Interviewer: What is the target?

Designer: It is a HEPN domain-containing protein, possibly just one domain of it, and the binder is an antibody Fv. Every structure and outcome here comes from computation, with no binding measured.

Interviewer: The target sequence is: MPDHAAEGARWFRQAERDLEDASFNKQGQRYNVACFLSQQAAEKAIKAFLYRRGAEDVWGISLIDLCEDAKLFEMFFDTIKAEARQLDKYYDITRYPTFLPGGIPAEAFDDVDAERAIELAGIVIEFVGPRVA

The starting Fv is: VH: EVQLQESGPSLVKPSQTLSLTCSVTGDTRFSNFVSWIRKFPGNKLEYMGYINVISLTYYHPSLKSRISITRDTSKNQYYLQLNSVTTEDTATYYCASEYKGVWGAGTTVTVSS VL: DIVLTQSPATLSVTPGDSVSLSCRASQSIYNELHWYQQKSHESPRLLIKYASELASGIPSRFSGSGSGTDFTLSINSVETEDFGMYFCQQQILRIKTFGGGTKLEIK

Modelled complex:
């Protein structure tokens, strides 16, 4: 018997932890890490919803695509799609010098970037939480 | 299951600060998003504000200058402060888990001389 | 601000009757409406979430319908334990608002 409620809850708890860790890293001036963890928090939150609704083996990393998948169960994921989309870029550019013309990701982001990323991830988590709980 | 309980004084004098505590017990897995709501005499409900998982707060505009919501995660407690109260702040005060939609039992606060 | 208008303010019925309670929003809130029941000396209890989804543990005689601006809570065959206050609540905005309530009382 699949326990969709338990799977959704554990993915959601990790999403919350990633957002807590994003906030912690912003306070420590690790802005690229804060942005990355904000993307991870939102990704895990949307996956928590999908698992709560009975999806299996959810593999996507694109927040837009995950929101489209979530709309099969809850059309109002459209209301957070614009916020989630703004986080998609932080999956790669926060970690790999390949995506920069020069320098390193650790030096390419500032507190404004991190603050915005955290706010956007918070919107996603606040939307998803009641739908997973 | 999650349980919420409000505590604090039942009588507060005008111009003082109302301070209430919400204690969260039981299944606390979805307890990181807590709001405060009050019910006035006459059964009108007002959503006062909330605090989220990273302690960011959002308040009703009419209360923004005098409300403060805080938390202590190690104790699973959430706090409401309302400054400069008047008799119009007399109400039953509730805390609620936003994720679960579960409310505390409520505590009645009278603001009177 | 989103204003929720509930009607009627009071509904007097005999147990066994079927009733409908109305909640009208001042602007579209899609399906982002919850219904709560509050009996005397108790905290509010979630009945219906997202306009039509029955909350856990709620008897099937309760149902919700509507979207946009017009919402209805229906109780099929009212039981004596159902008397009390009913509130609708929008959650589309961060700061929620509630309707003024409908009192369901025994005739």
């Amino acid at each position: 018997m699949p326990d969709h409620a338990a799977e959704g809850a554990r993915w959601f708890r990790q999403a919350e932890r990633d957002l807590e860790d994003a906030s912690f890293n912003k306070q420590g001036q690790r802005y690229n890490v804060a942005c990355f963890l904000s993307q991870q928090a939102a990704e895990k939150a949307i996956k928590a919803f999908l698992y709560r609704r009975g999806a299996e083996d959810v593999w996507g990393i694109s927040l837009i695509d995950l929101c489209e998948d979530a709309k099969l169960f809850e059309m109002f994921f459209d209301t957070i799609k614009a916020e989630a989309r703004q986080l998609d870029k932080y999956y790669d550019i926060t970690r790999y010098p390949t995506f920069l013309p020069g320098g390193i990701p650790a030096e390419a982001f500032d507190d404004v970037d991190a603050e915005r990323a955290i706010e956007l991830a918070g919107i996603v988590i606040e939307f998803v939480g009641p739908r997973v709980a | 299951e999650v349980q919420l309980q409000e505590s604090g004084p039942s009588l507060v004098k005008p111009s003082q600060t109302l301070s209430l505590t919400c204690s969260v017990t039981g299944d606390t897995r979805f307890s990181n998003f807590v709001s405060w709501i009050r019910k006035f005499p006459g059964n009108k409900l007002e959503y006062m504000g909330y605090i989220n998982v990273i302690s960011l707060t959002y308040y009703h505009p009419s209360l923004k200058s005098r409300i403060s919501i805080t938390r202590d995660t190690s104790k699973n407690q959430y706090y409401l402060q309302l400054n400069s109260v008047t008799t119009e702040d007399t109400a039953t005060y509730y805390c609620a888990s936003e994720y679960k939609g579960v409310w505390g039992a409520g505590t009645t606060v009278t603001v009177s001389s | 601000d989103i204003v929720l208008t509930q009607s009627p303010a009071t509904l007097s019925v005999t147990p066994g009757d079927s009733v409908s309670l109305s909640c009208r929003a001042s602007q579209s809130i899609y399906n982002e409406l919850h219904w709560y029941q509050q009996k005397s000396h108790e905290s509010p209890r979630l009945l219906i979430k997202y306009a039509s989804e029955l909350a856990s543990g709620i008897p099937s005689r309760f149902s919700g319908s509507g979207s946009g601006t017009d919402f209805t809570l229906s109780i099929n065959s009212v039981e004596t334990e159902d008397f009390g206050m009913y509130f609708c609540q929008q959650q589309i905005l961060r700061i929620k608002t509630f309707g003024g309530g409908t009192k369901l009382e025994i005739k």

Where is the site?

Designer: It is mostly helical, running from Ala9 to Ser23 and from Ile118 to the terminal Ala133, with a patch around Phe76. Glutamates lie among hydrophobic side chains. H: and L: mark the antibody's heavy and light chains, numbered sequentially along each, and unprefixed residues are the target's. Each design is compared with the incumbent, the best so far.

Interviewer: What does L:Asn31Val do?

Designer: This CDR-L1 asparagine rests against Phe76. The mutation is predicted to be harmless but no help, so the starting design stays. Valine keeps that contact, and H:Lys100 now meets Ala133. The ring seems to accept either small neighbor.

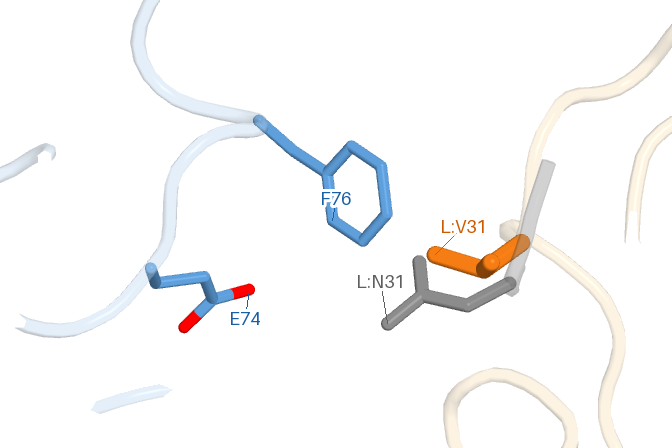
L:Asn31Val near Glu74 and Phe76, with the old side chain gray, the new one orange and target residues blue. Dashes in these pictures mark polar contacts in a single prediction; a bond that most other predictions lack is treated as absent in the text.

Interviewer: And next door, L:Tyr30Trp?

Designer: The tyrosine also lies against Phe76. The design ranks about level and is set aside. Tryptophan keeps Phe76 and reaches Thr79, and the contact between H:Lys100 and Ala133 appears again. The extra ring surface apparently adds little here.

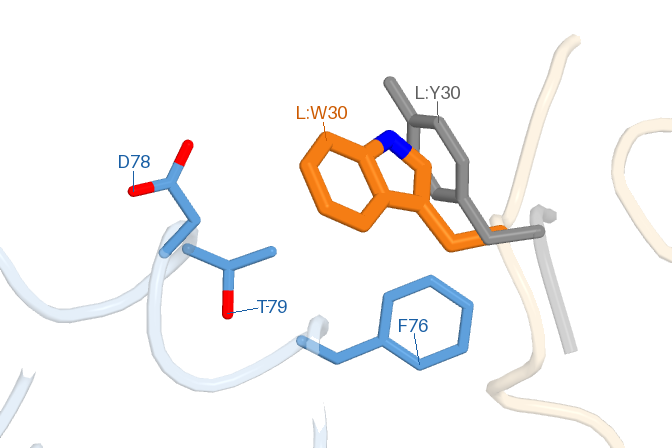
L:Tyr30Trp with Phe76, Asp78 and Thr79.

Interviewer: What about L:Gln91Val, in CDR-L3?

Designer: The glutamine only grazes Arg131. This design outperforms the start in silico and becomes the incumbent. Valine makes no lasting contact with the target, but H:Asn32 gains a hydrogen bond to Glu16, L:Tyr50 gains one to Arg131, and H:Lys100 meets Ala133. The benefit is probably indirect, with the smaller side chain letting the surrounding loops settle.

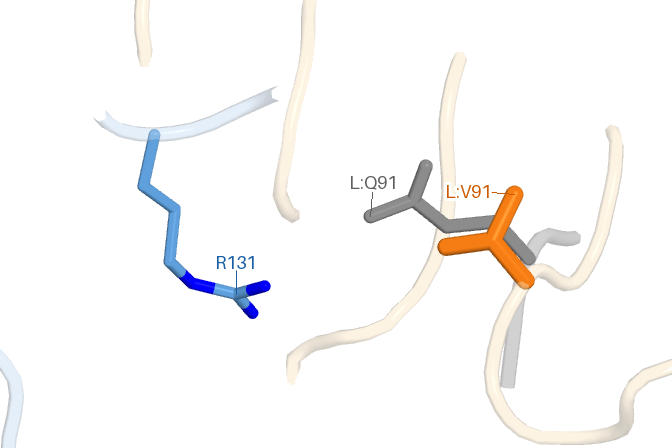
L:Gln91Val with Arg131.

Interviewer: How does H:Val53Pro fare?

Designer: That valine, in CDR-H2, sits against Glu16 and Glu20. The modelled interaction gets weaker. Proline just brushes Glu16 and Ile125, and H:Ile54 loses Ser23. Proline restricts the backbone, so it may bend the loop away from the helix.

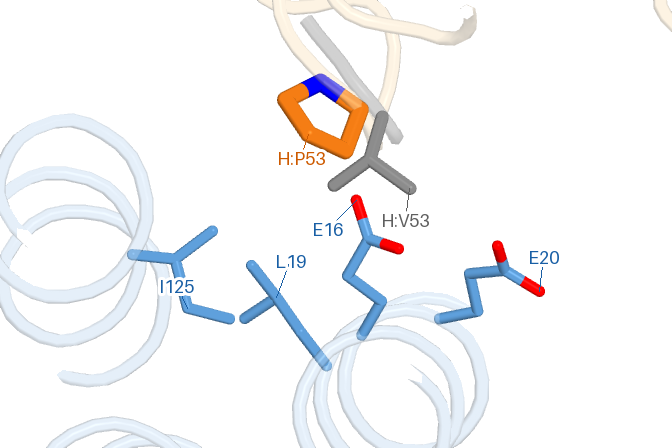
H:Val53Pro with Glu16, Leu19, Glu20 and Ile125.

Interviewer: And H:Val53Arg?

Designer: It replaces the same valine beside those glutamates, and the design ranks far lower. Arginine does form salt bridges with Glu16 and Glu20. However, H:Asn32 and H:Tyr99 lose their hydrogen bonds to Glu16, and L:Tyr30 loses a contact with Thr79. The long side chain may displace Glu16's existing partners. Taken with proline, this suggests a position suited to a compact residue that leaves the loop's shape alone.

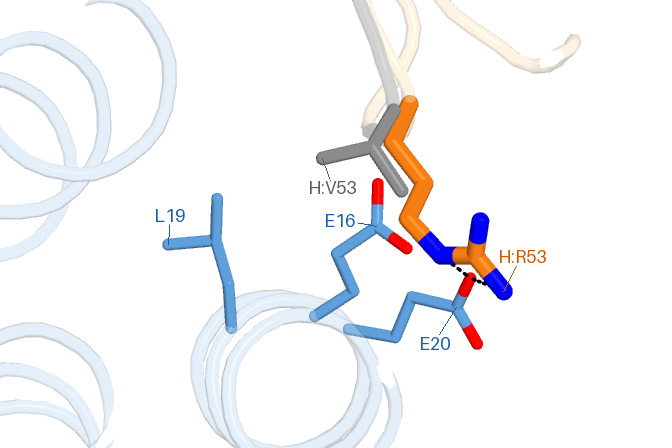
H:Val53Arg with Glu16, Leu19 and Glu20.

Interviewer: What happens with H:Ile54Val?

Designer: The isoleucine touches Leu19, Glu20 and Ser23. The variant is expected to be a stronger binder and takes over as incumbent. Valine touches the same residues with one carbon fewer, while a hydrogen bond from L:Asn31 to Glu74 disappears. A closer fit is possible, but the contacts do not explain the gain.

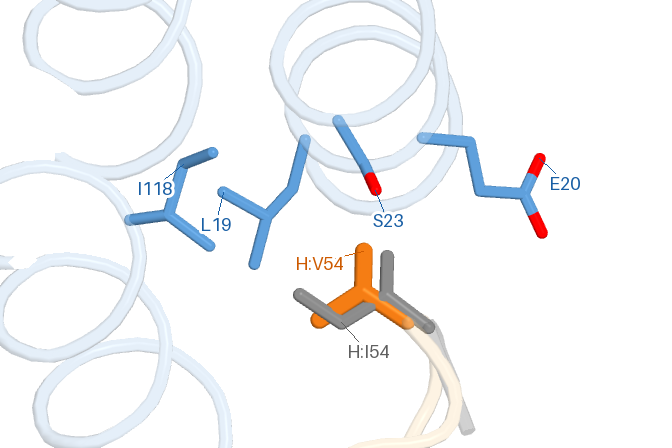
H:Ile54Val with Leu19, Glu20, Ser23 and Ile118.

Interviewer: What comes of H:Lys100Thr + L:Ile92Tyr + L:Lys96Arg?

Designer: The CDR-H3 lysine rests against Ala133, while neither CDR-L3 residue holds a contact with the target. The combination ranks higher, and all its mutations carry forward. Threonine only skims Ala133, and the new tyrosine and arginine still have no persistent target partner. The loops may be better supported, but the contacts give no clear reason, and no single mutation can take the credit.

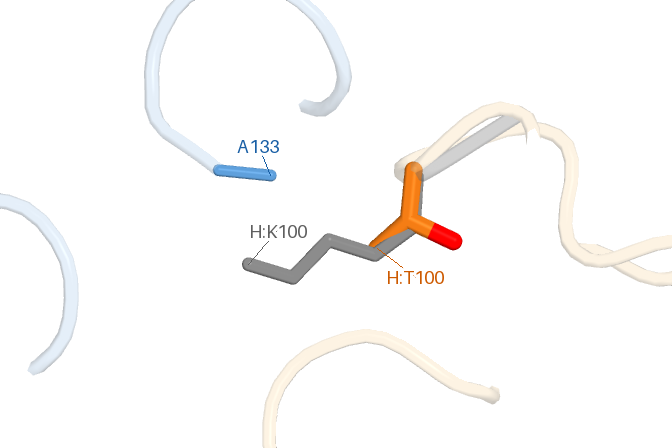
H:Lys100Thr with Ala133.

Interviewer: What about H:Tyr99Ile?

Designer: This CDR-H3 tyrosine lies against Phe12, Glu16, Gly129 and Pro130, and hydrogen-bonds to Glu16. The mutation is predicted to be harmful. Isoleucine keeps Phe12, Gly129 and Pro130 but loses Glu16 entirely. Hydrophobic bulk alone seems insufficient where tyrosine offers both a flat ring and a hydroxyl at its tip.

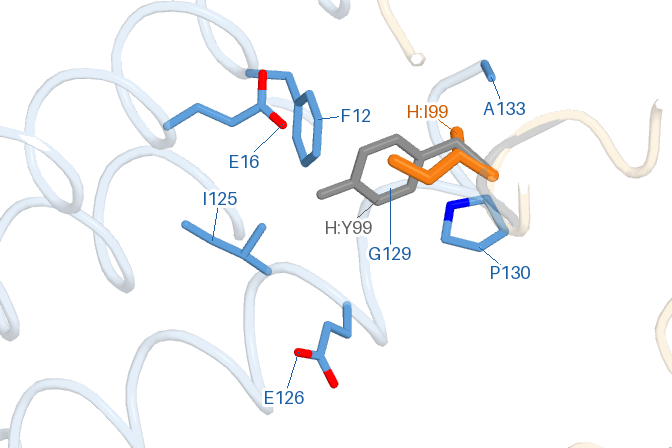
H:Tyr99Ile with Phe12, Glu16, Glu126, Gly129 and Pro130 among the target residues drawn.

Interviewer: How does L:Tyr30Leu + L:Glu32Arg + L:Tyr50Leu compare?

Designer: Beforehand, L:Tyr30 touches Phe76, L:Glu32 forms a salt bridge with Arg131, and L:Tyr50, in CDR-L2, lies against that arginine and hydrogen-bonds to it. The design underperforms the incumbent in silico. The leucines keep the packing, but the salt bridge and hydrogen bond go. L:Arg32 hydrogen-bonds to Thr79 and touches Phe127, yet puts a positive charge near Arg131. Elsewhere, L:Lys49 gains hydrogen bonds to the backbone of Pro130 and Ala133, and L:Arg94 loses Ile123. Repulsion and lost partners at Arg131 are plausible causes, though the mutations cannot be judged separately.

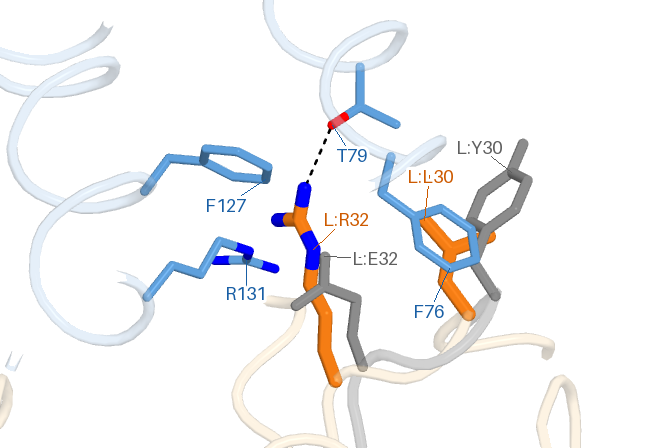
L:Glu32Arg and L:Tyr30Leu with Phe76, Thr79, Phe127 and Arg131.

Interviewer: And L:Arg94Leu?

Designer: This CDR-L3 arginine pairs with Glu126 in the starting design, but in the incumbent it forms a salt bridge with Glu119 and leans on Ile123. A weaker binder is expected from the swap. Leucine gives up both and only grazes Glu126, although L:Tyr50 picks up Pro130. Arginine probably suits this spot because its carbon chain can cover Ile123 while its charged tip reaches a glutamate.

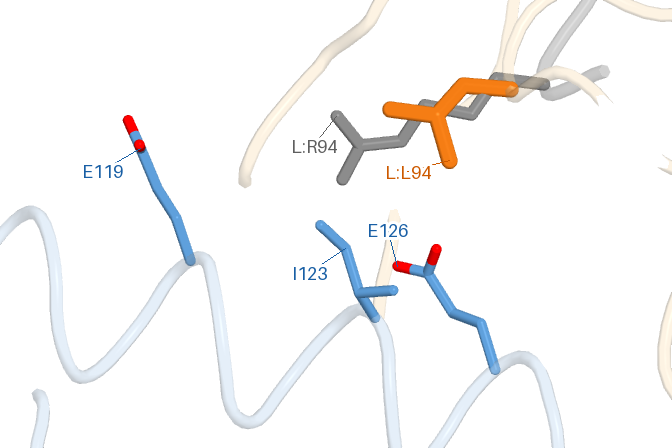
L:Arg94Leu with Glu119, Ile123 and Glu126.

Interviewer: What does H:Phe33Arg change?

Designer: The phenylalanine, in CDR-H1, sits against Glu126. The modelled interaction is essentially unchanged, and the incumbent stays. Arginine keeps the contact and adds a salt bridge, H:Tyr99 gains Glu126, and L:Tyr50 gains Pro130. Meanwhile H:Tyr99 lets go of Glu16, hydrogen bond included, and L:Arg94 loses Ile123. The gains and losses appear to cancel.

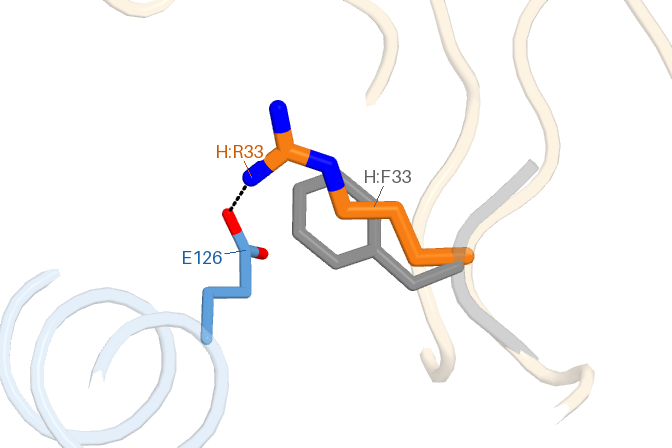
H:Phe33Arg with Glu126.

Interviewer: And H:Asn52Arg?

Designer: This CDR-H2 asparagine hydrogen-bonds to Glu126. In silico, the design underperforms by a wide margin. Arginine makes a salt bridge with Glu126 and touches Gly122, but H:Tyr50 loses its packing against Glu126, H:Tyr99 its packing against Glu16, and L:Tyr50 its hydrogen bond to Arg131. Losses across both chains suggest that the larger side chain shifts the whole Fv.

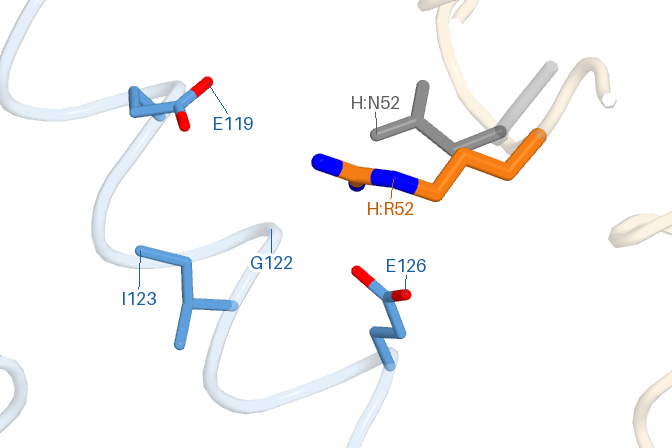
H:Asn52Arg with Glu119, Gly122, Ile123 and Glu126.

Interviewer: What about H:Tyr99Arg?

Designer: This is again the tyrosine spanning Phe12, Glu16, Gly129 and Pro130. The design ranks far below the incumbent. The prediction yields no reliable arrangement of the complex, so no new contacts can be described. A flexible, charged side chain may be a poor fit for this largely nonpolar patch, even with Glu16 nearby. Neither replacement supplies tyrosine's ring and hydroxyl.

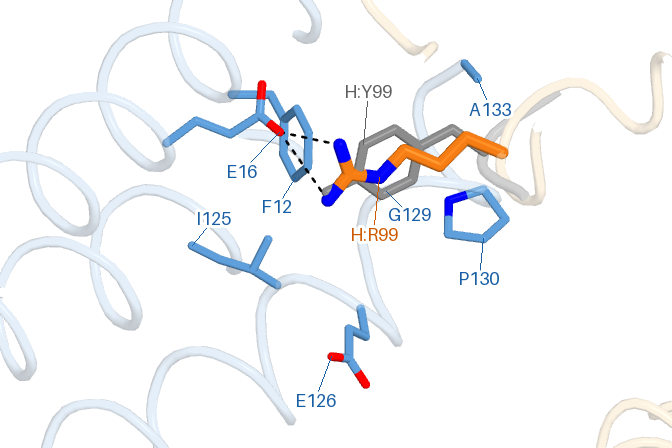
H:Tyr99Arg with Phe12, Glu16, Glu126, Gly129 and Pro130 among the target residues drawn.

Interviewer: And its neighbor, H:Glu98Phe?

Designer: The glutamate has only a glancing contact with Pro130. The mutation is predicted to be very harmful. Phenylalanine settles against Glu126, L:Asn31 regains its hydrogen bond to Glu74, and L:Tyr50 meets Pro130, while H:Tyr99 loses its packing against Glu16. Those changes hardly explain so large a drop. The ring may crowd CDR-H3, or the glutamate may help hold its shape.

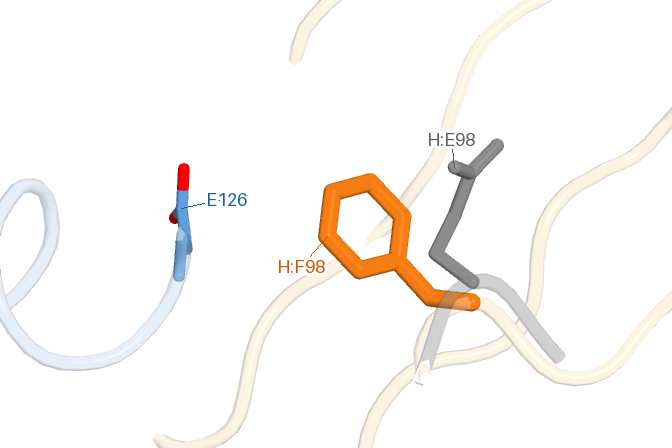
H:Glu98Phe with Glu126.

Interviewer: Which design comes out best overall?

Designer: The one carrying H:Ile54Val + H:Lys100Thr + L:Gln91Val + L:Ile92Tyr + L:Lys96Arg. It ranks far higher than the start, and its interface is predicted with confidence. Its sequence is: VH: EVQLQESGPSLVKPSQTLSLTCSVTGDTRFSNFVSWIRKFPGNKLEYMGYINVVSLTYYHPSLKSRISITRDTSKNQYYLQLNSVTTEDTATYYCASEYTGVWGAGTTVTVSS VL: DIVLTQSPATLSVTPGDSVSLSCRASQSIYNELHWYQQKSHESPRLLIKYASELASGIPSRFSGSGSGTDFTLSINSVETEDFGMYFCQQVYLRIRTFGGGTKLEIK

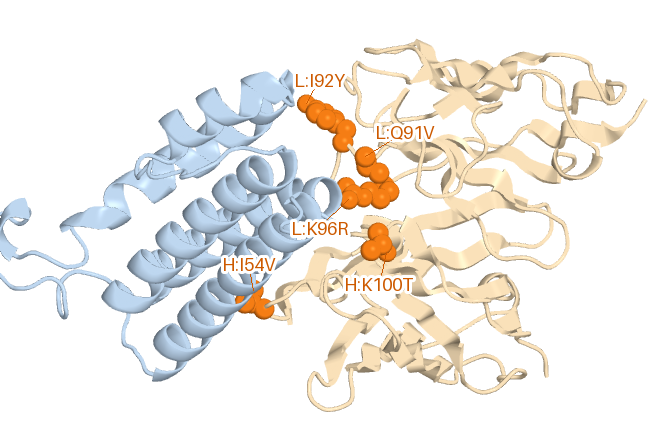
The final complex, with the target pale blue, the binder pale orange and side chains that differ from the start as orange spheres.

Interviewer: So what does this target want from a binder?

Designer: The predictions favor tyrosine at H:99, covering Phe12, Gly129 and Pro130 and sharing Glu16 with H:Asn32. Compact valines suit H:53 and H:54 along the helix from Glu16 to Ser23. Glu126 takes hydrogen bonds from H:Asn52 and H:Tyr50, with H:Phe33 alongside, and H:Phe30 covers Ala9, Phe12, Val132 and Ala133. On the light chain, they favor arginine at L:94 for Glu119 and Ile123, and keeping L:Glu32 and L:Tyr50 around Arg131. The positions facing Phe76 tolerate some variation, and the improvements come from a small trim at H:54 and from loop residues with little direct contact.

The predictions argue against proline at H:53, phenylalanine at H:98 and, less certainly, a positive charge beside Arg131. Above all, nearby glutamates are not reason enough to add arginine: it merely breaks even at H:33 and ranks far lower at H:52, H:53 and H:99.